The target is an ArsR family transcriptional regulator from Actinomycetes, or possibly one domain of it. The site is a stretch of β-strand flanked by helices, and a 64-residue minibinder lies against it with its second and third helices.

Target sequence: MTTIDPGDHEARLARLEAAVFARPADDDTTTERPDDVPSAAAAGDADTFWALRGLQQRTAELEHGAVLFTGSVVAGGGPVQWQYARATDDLLALGDDPDAAESAGSGPLATAASRLAAIGSPVRLQLLLAVANGTSALADLGELDGIGTTGQVYHHVRVLTAAGWLQPAGRGRVAVPPMRLVPLLVAVAAME

Starting binder: MPSDEDFLEIIYAIMEEFEKNNKPFDEFQDEAYEALAEAFPDLSESELFLRYNRAMSLFMDQQQ

Each round mutates the baseline, the best binder so far. All structures and outcomes come from computer modelling, and none has been measured.

## Round 1: Q29N/M60K

Is the Q29N/M60K variant predicted to bind more strongly than the starting design? No, more weakly, and its placement becomes uncertain. In the baseline, binder Q29 on helix 2 hydrogen-bonds to the backbone of target Q83, while M60 on helix 3 rests against target W82 and Y84. Asparagine may fall short of that backbone, and lysine may bring an unwelcome charge to the rings.

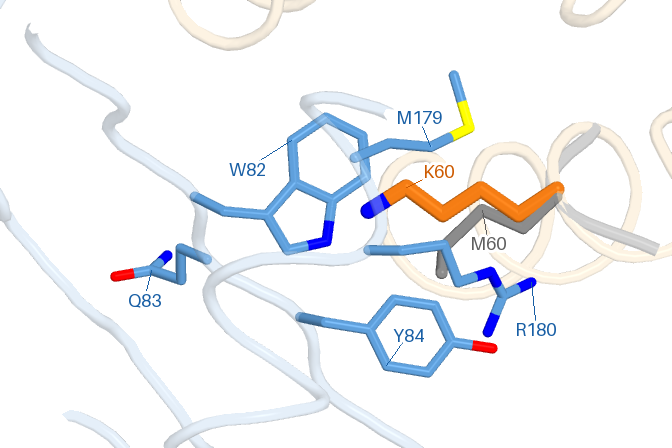
M60K near target W82 and Y84, overlaid on the earlier pose, with the old side chain gray, the new one orange and target residues blue. Here and below, any dashes link polar atoms that lie close in one sampled model; the description keeps to bonds found in a majority of the models.

## Round 2: F28H/E34Y

Would F28H/E34Y likely compromise the binder's hold? Probably not; the predicted hold is about the same. Both positions are on helix 2. H28 leans on target W82, which F28 only grazed, and Y34 trades a faint contact with target T2 for faint ones with V20 and R23. The pose shifts and binder F25 gains a backbone hydrogen bond to target Q81, but the baseline stays.

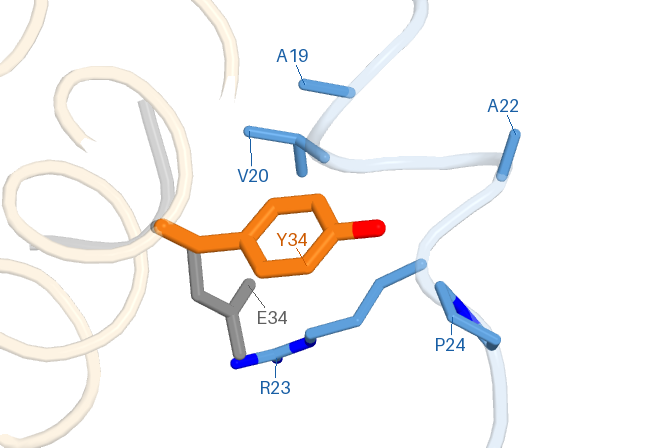
E34Y near target V20 and R23, with the old binder overlaid on the new pose.

## Round 3: S46N

In the model, does S46N tighten or loosen the complex? Neither, to any clear degree. On helix 3, the asparagine keeps serine's contact with target R58 and adds a hydrogen bond to the backbone of target Q57. That bond may only repay the cost of displacing water, and the mutation is not kept.

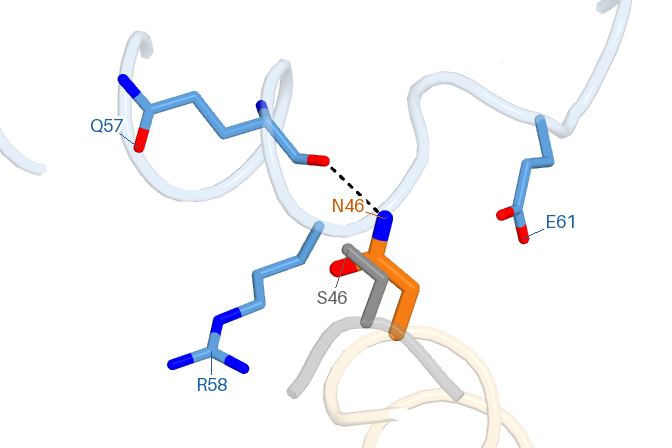
S46N beside target Q57 and R58.

## Round 4: F28W/S57A

Is F28W/S57A a stronger predicted binder than the baseline? Yes, and it becomes the new baseline. The larger ring of W28 turns a glancing touch on target W82 into real packing. On helix 3, A57 gives up serine's hydrogen bond and contact with target Y84 and settles against R86, while binder L50 gains target E61. Added nonpolar contact or alanine's preference for helices could explain the gain.

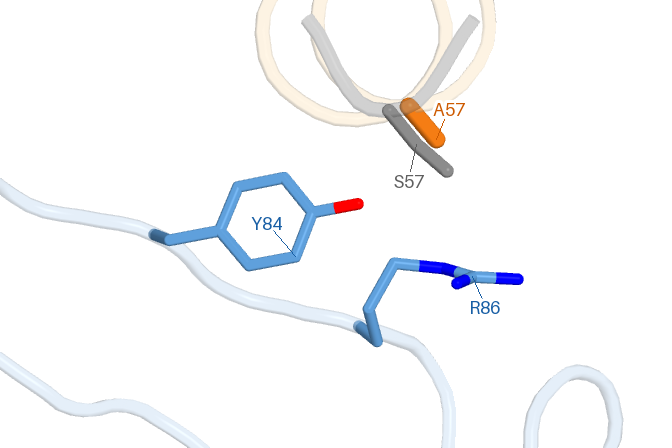
S57A with target Y84 and R86.

## Round 5: F25V/S46D

Would F25V/S46D be expected to compromise the hold? Yes, and the model no longer places the binder reliably. Binder F25, on helix 2, normally nestles among target W82, P178 and M179, a nonpolar cluster that valine is probably too small to span. Aspartate might suit target R58, which S46 touches, but any benefit is hidden in this pair.

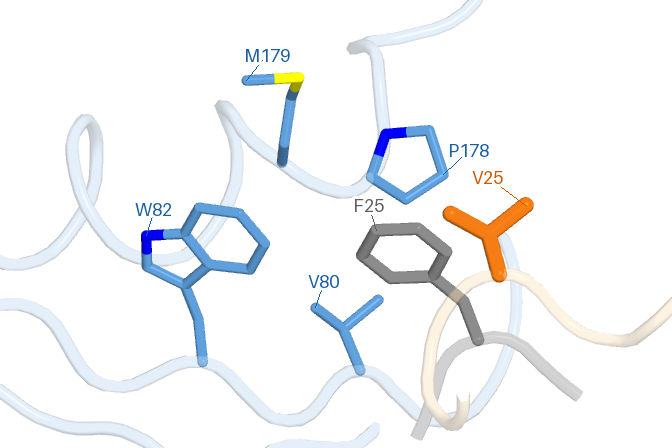
F25V among target W82, P178 and M179.

## Round 6: E45I/Q64M

Does E45I/Q64M tighten or loosen the modelled complex? It loosens it. I45, on helix 3, touches target R58 but cannot form glutamate's salt bridge. At the binder's tail, Q64 brushed target T111 and R115, whereas M64 finds no lasting partner. Either loss could matter, and a new contact between binder A57 and target Y84 does not compensate.

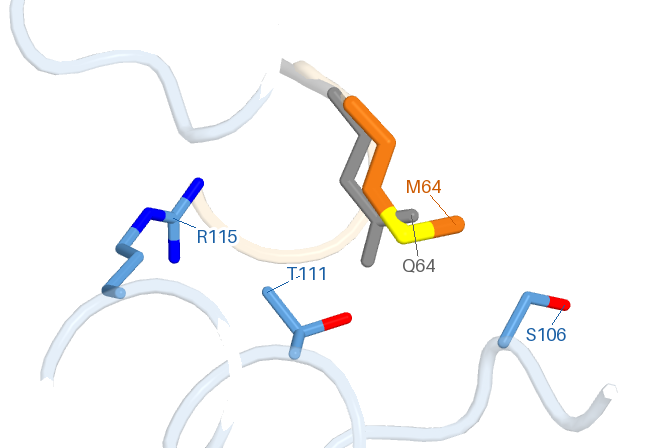
Q64M near target T111 and R115.

## Round 7: F25L/S46L

Is F25L/S46L predicted to outdo the baseline? No, it is far weaker, with no dependable pose. Leucine keeps position 25 nonpolar but lacks the flat ring that met target W82, P178 and M179. The other leucine adds bulk where serine touched target R58, so the cause remains ambiguous.

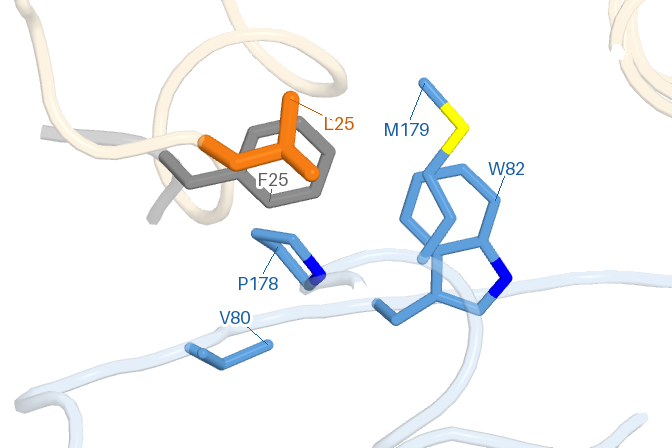
F25L overlaid on the earlier pose, with target W82, P178 and M179.

## Round 8: F49E

Would F49E likely compromise the hold? Yes, the model predicts a weaker one. Binder F49, on helix 3, lies across target L55, R58 and T59. Glutamate keeps only R58, with which it forms a salt bridge. The pose shifts, and binder N53 loses its hydrogen bond to the backbone of target A85. Broad nonpolar contact seems worth more here than a charge pair.

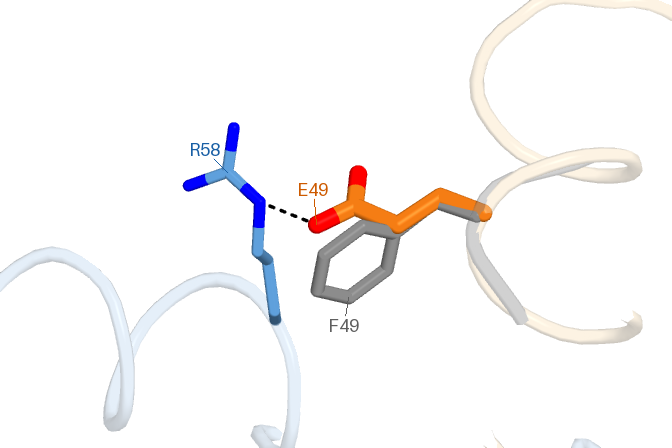
F49E beside target R58, with the old binder overlaid on the new pose.

## Round 9: Q29E/Q64N

In the model, does Q29E/Q64N tighten or loosen the complex? It loosens it, leaving the binding position in doubt. Glutamate has glutamine's shape but no amide hydrogen to donate, which may cost binder residue 29 its bond to the backbone of target Q83. Shortening Q64, which only skimmed target T111 and R115, could also contribute.

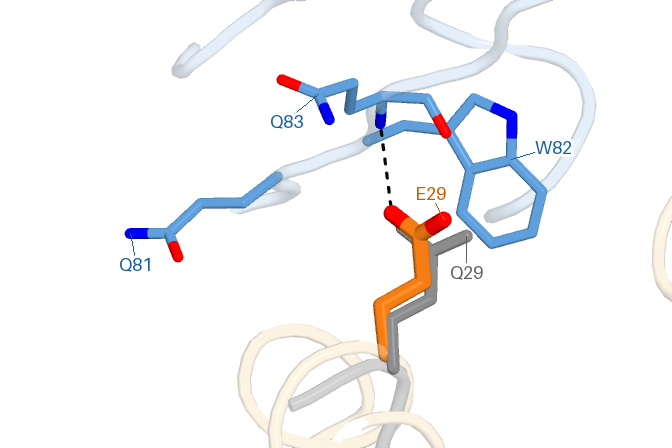
Q29E beside target W82 and Q83.

## Round 10: D26Y/N53P

Is D26Y/N53P a stronger predicted binder? No, it is weaker, and no convincing pose emerges. Binder D26, on helix 2, sits along target P79, V80 and Q81, where tyrosine may be too bulky. Proline removes the N53 amide that bonds to the backbone of target A85, and probably distorts helix 3 too.

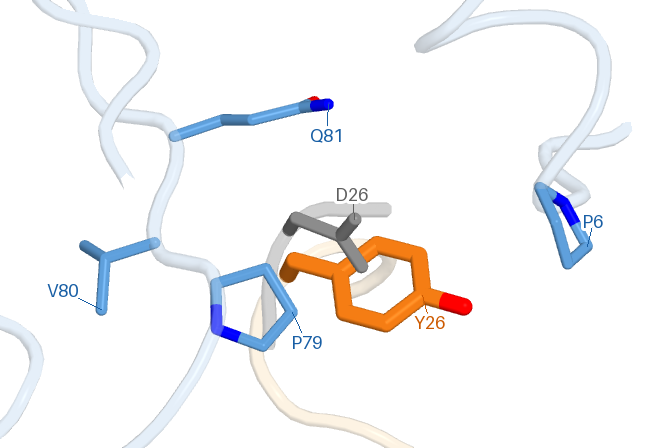
D26Y near target P79, V80 and Q81.

## Round 11: E45K/M60R

Would E45K/M60R be expected to compromise the hold? Yes, severely, and the model cannot settle on a pose. K45 replaces the salt bridge to target R58 with a likely repulsion. R60, like the earlier lysine, puts a positive charge where methionine lay on target W82 and Y84. Both may hurt.

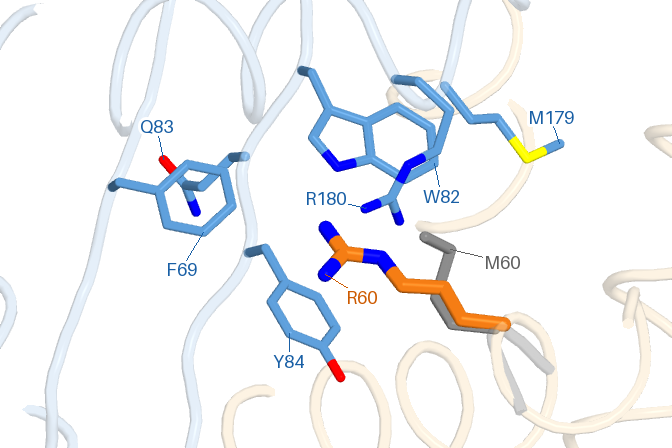
M60R overlaid on the earlier pose, near target W82, Y84 and R180.

## Round 12: A57L/M60F

Does A57L/M60F tighten or loosen the modelled complex? It loosens it greatly, and the pose is unreliable. Binder A57 touches target R86, and M60, a helical turn away, touches target W82 and Y84. Enlarging both may crowd the strand, even though the new side chains are nonpolar.

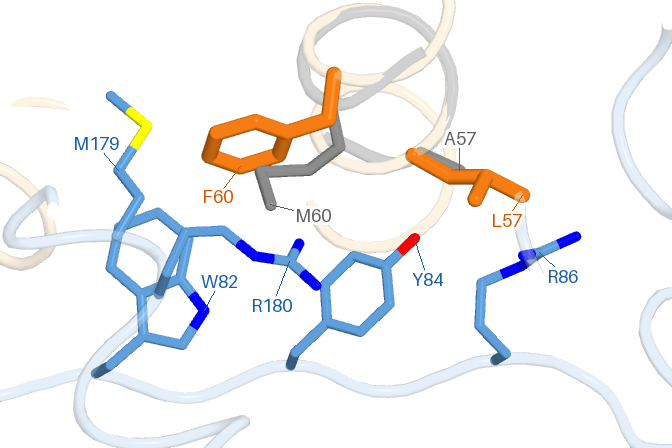
A57L/M60F overlaid on the earlier pose, with target W82, Y84 and R86.

## Round 13: D26N/F49W

Is D26N/F49W predicted to bind more strongly? Yes, and both mutations join the baseline. Unlike aspartate, N26 can donate hydrogen bonds, and it forms them with the backbone of target P79 and Q81. W49 keeps phenylalanine's contacts with target L55, R58 and T59 and also reaches A85. As the pose shifts, binder M60 gains target M179 and S46 slips away from target R58. Either mutation could account for the gain.

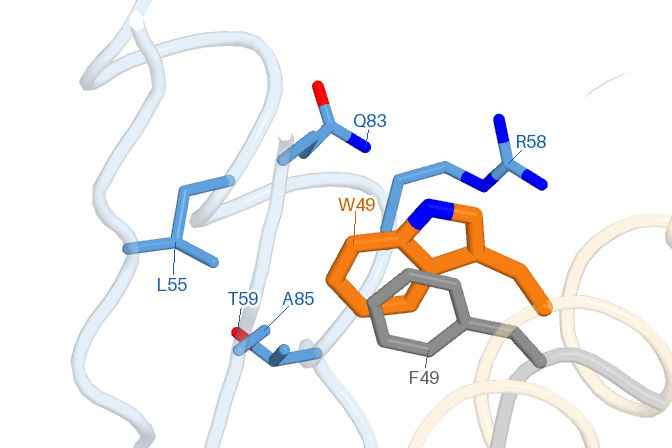
F49W with target L55, R58, T59 and A85.

## Round 14: F25L/M56Q

Would F25L/M56Q likely compromise the hold? Yes, the predicted loss is large. L25 keeps target P178 but loses W82 and M179. On helix 3, Q56 touches target Y84 as well as methionine's partner W82, though with a more polar group. The pose shifts, and binder N26 loses both bonds to the target backbone, suggesting that the F25 ring helps seat its neighbour.

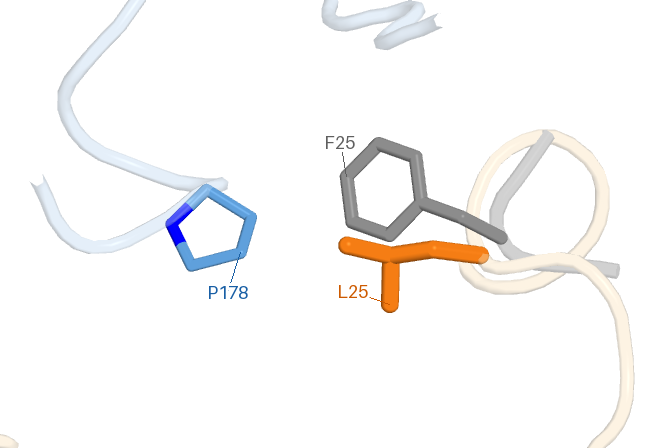
F25L beside target P178, with the old binder overlaid on the new pose.

## Round 15: S46F

In the model, does S46F tighten or loosen the complex? It tightens it, and the mutation is carried forward. Serine now only skims target Q57 and R58, whereas phenylalanine reaches E61 and L62 in the adjoining loop, probably covering surface that serine and asparagine could not. The pose shifts, giving binder R54 a salt bridge with target D90, while binder L50 and M60 lose target L62 and M179 respectively.

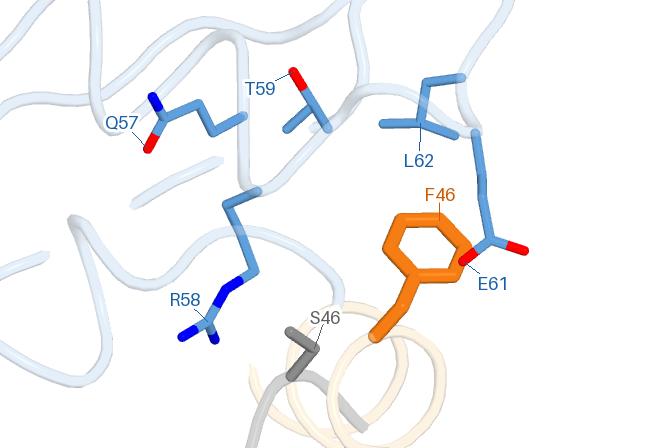
S46F with target R58, E61 and L62.

## Round 16: E31L/Q64M

Is E31L/Q64M a stronger predicted binder than the baseline? No, it is weaker. On helix 2, L31 meets target V20, where glutamate had no regular partner. M64 leaves the fringe of target T111 and R115 for A163. Meanwhile, binder N26 loses both bonds to the target backbone, which may outweigh these outlying gains, although the contacts do not reveal why the bonds break.

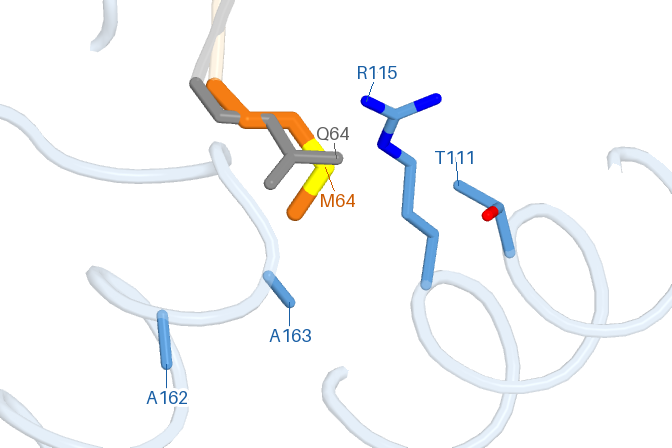
Q64M with target T111, R115 and A163, the old binder overlaid on the new pose.

## Round 17: F25L/L50S

Would F25L/L50S be expected to compromise the hold? Yes, badly. L25 again retains only target P178, and S50 loses leucine's light touch on target A87 and D90. Binder N26 and N53 both lose their bonds to the target backbone. F25L has now accompanied a large predicted loss with three different partners, making it the likely cause, though it is never tested alone.

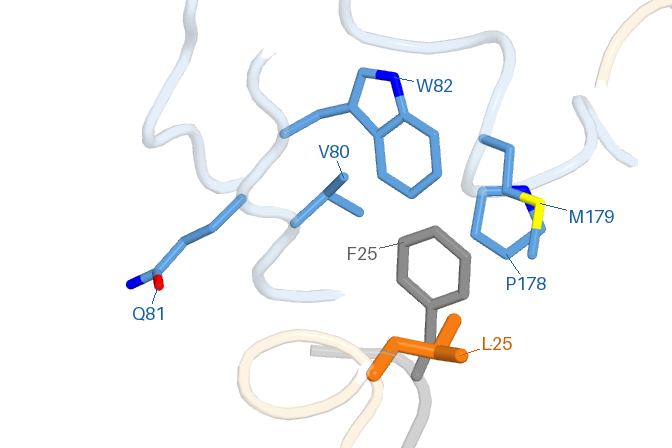
F25L among target W82, P178 and M179.

## Round 18: A37G/M60L

Does A37G/M60L tighten or loosen the modelled complex? It tightens it, and both mutations are kept. Neither alanine nor glycine at position 37, on helix 2, makes lasting target contact. L60 preserves methionine's packing on target W82 and Y84, while its backbone hydrogen bond moves from target R180 to R115, which also bonds to the backbone of binder Q63. Leucine may fit more snugly, but an indirect effect of glycine cannot be excluded.

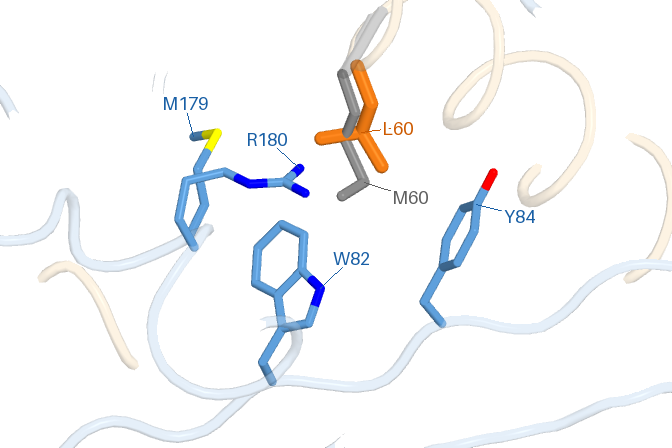
M60L with target W82, Y84 and R180.

## What the target favors

The best design carries D26N/F28W/A37G/S46F/F49W/S57A/M60L. Its predicted binding is far stronger than the starting design's, and its interface is modelled with confidence.

Final binder: MPSDEDFLEIIYAIMEEFEKNNKPFNEWQDEAYEALGEAFPDLSEFELWLRYNRAMALFLDQQQ

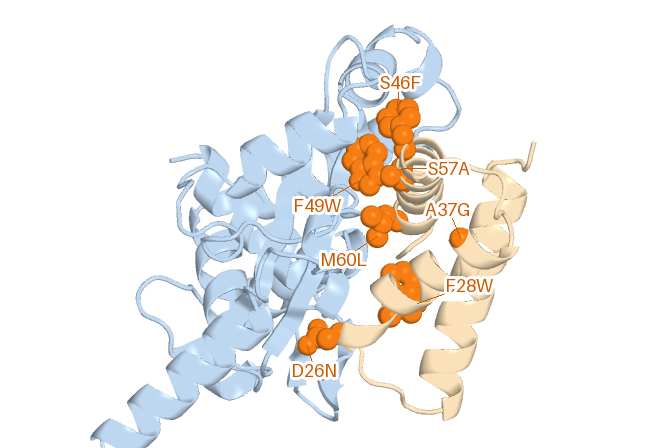
The final complex, with the target pale blue, the binder pale orange and side chains that differ from the start as orange spheres.

The predictions favor nonpolar cover around target W82 and Y84: phenylalanine at binder position 25, tryptophan at 28, methionine at 56 and leucine at 60, with a small residue at 57. They also favor amides at binder positions 26, 29 and 53, which hydrogen-bond to the target backbone at P79, Q81, Q83 and A85. Along target R58 to L62, they prefer large aromatic side chains at binder positions 46 and 49, with glutamate retained at 45.

The predictions argue against replacing binder F25 with a smaller side chain, putting a charge at 49 or 60, enlarging 57 and 60 together, or placing proline at 53. Most of these lessons come from paired mutations, so the clearest evidence is for the aromatic rings at 46 and 49, positions that were also changed alone.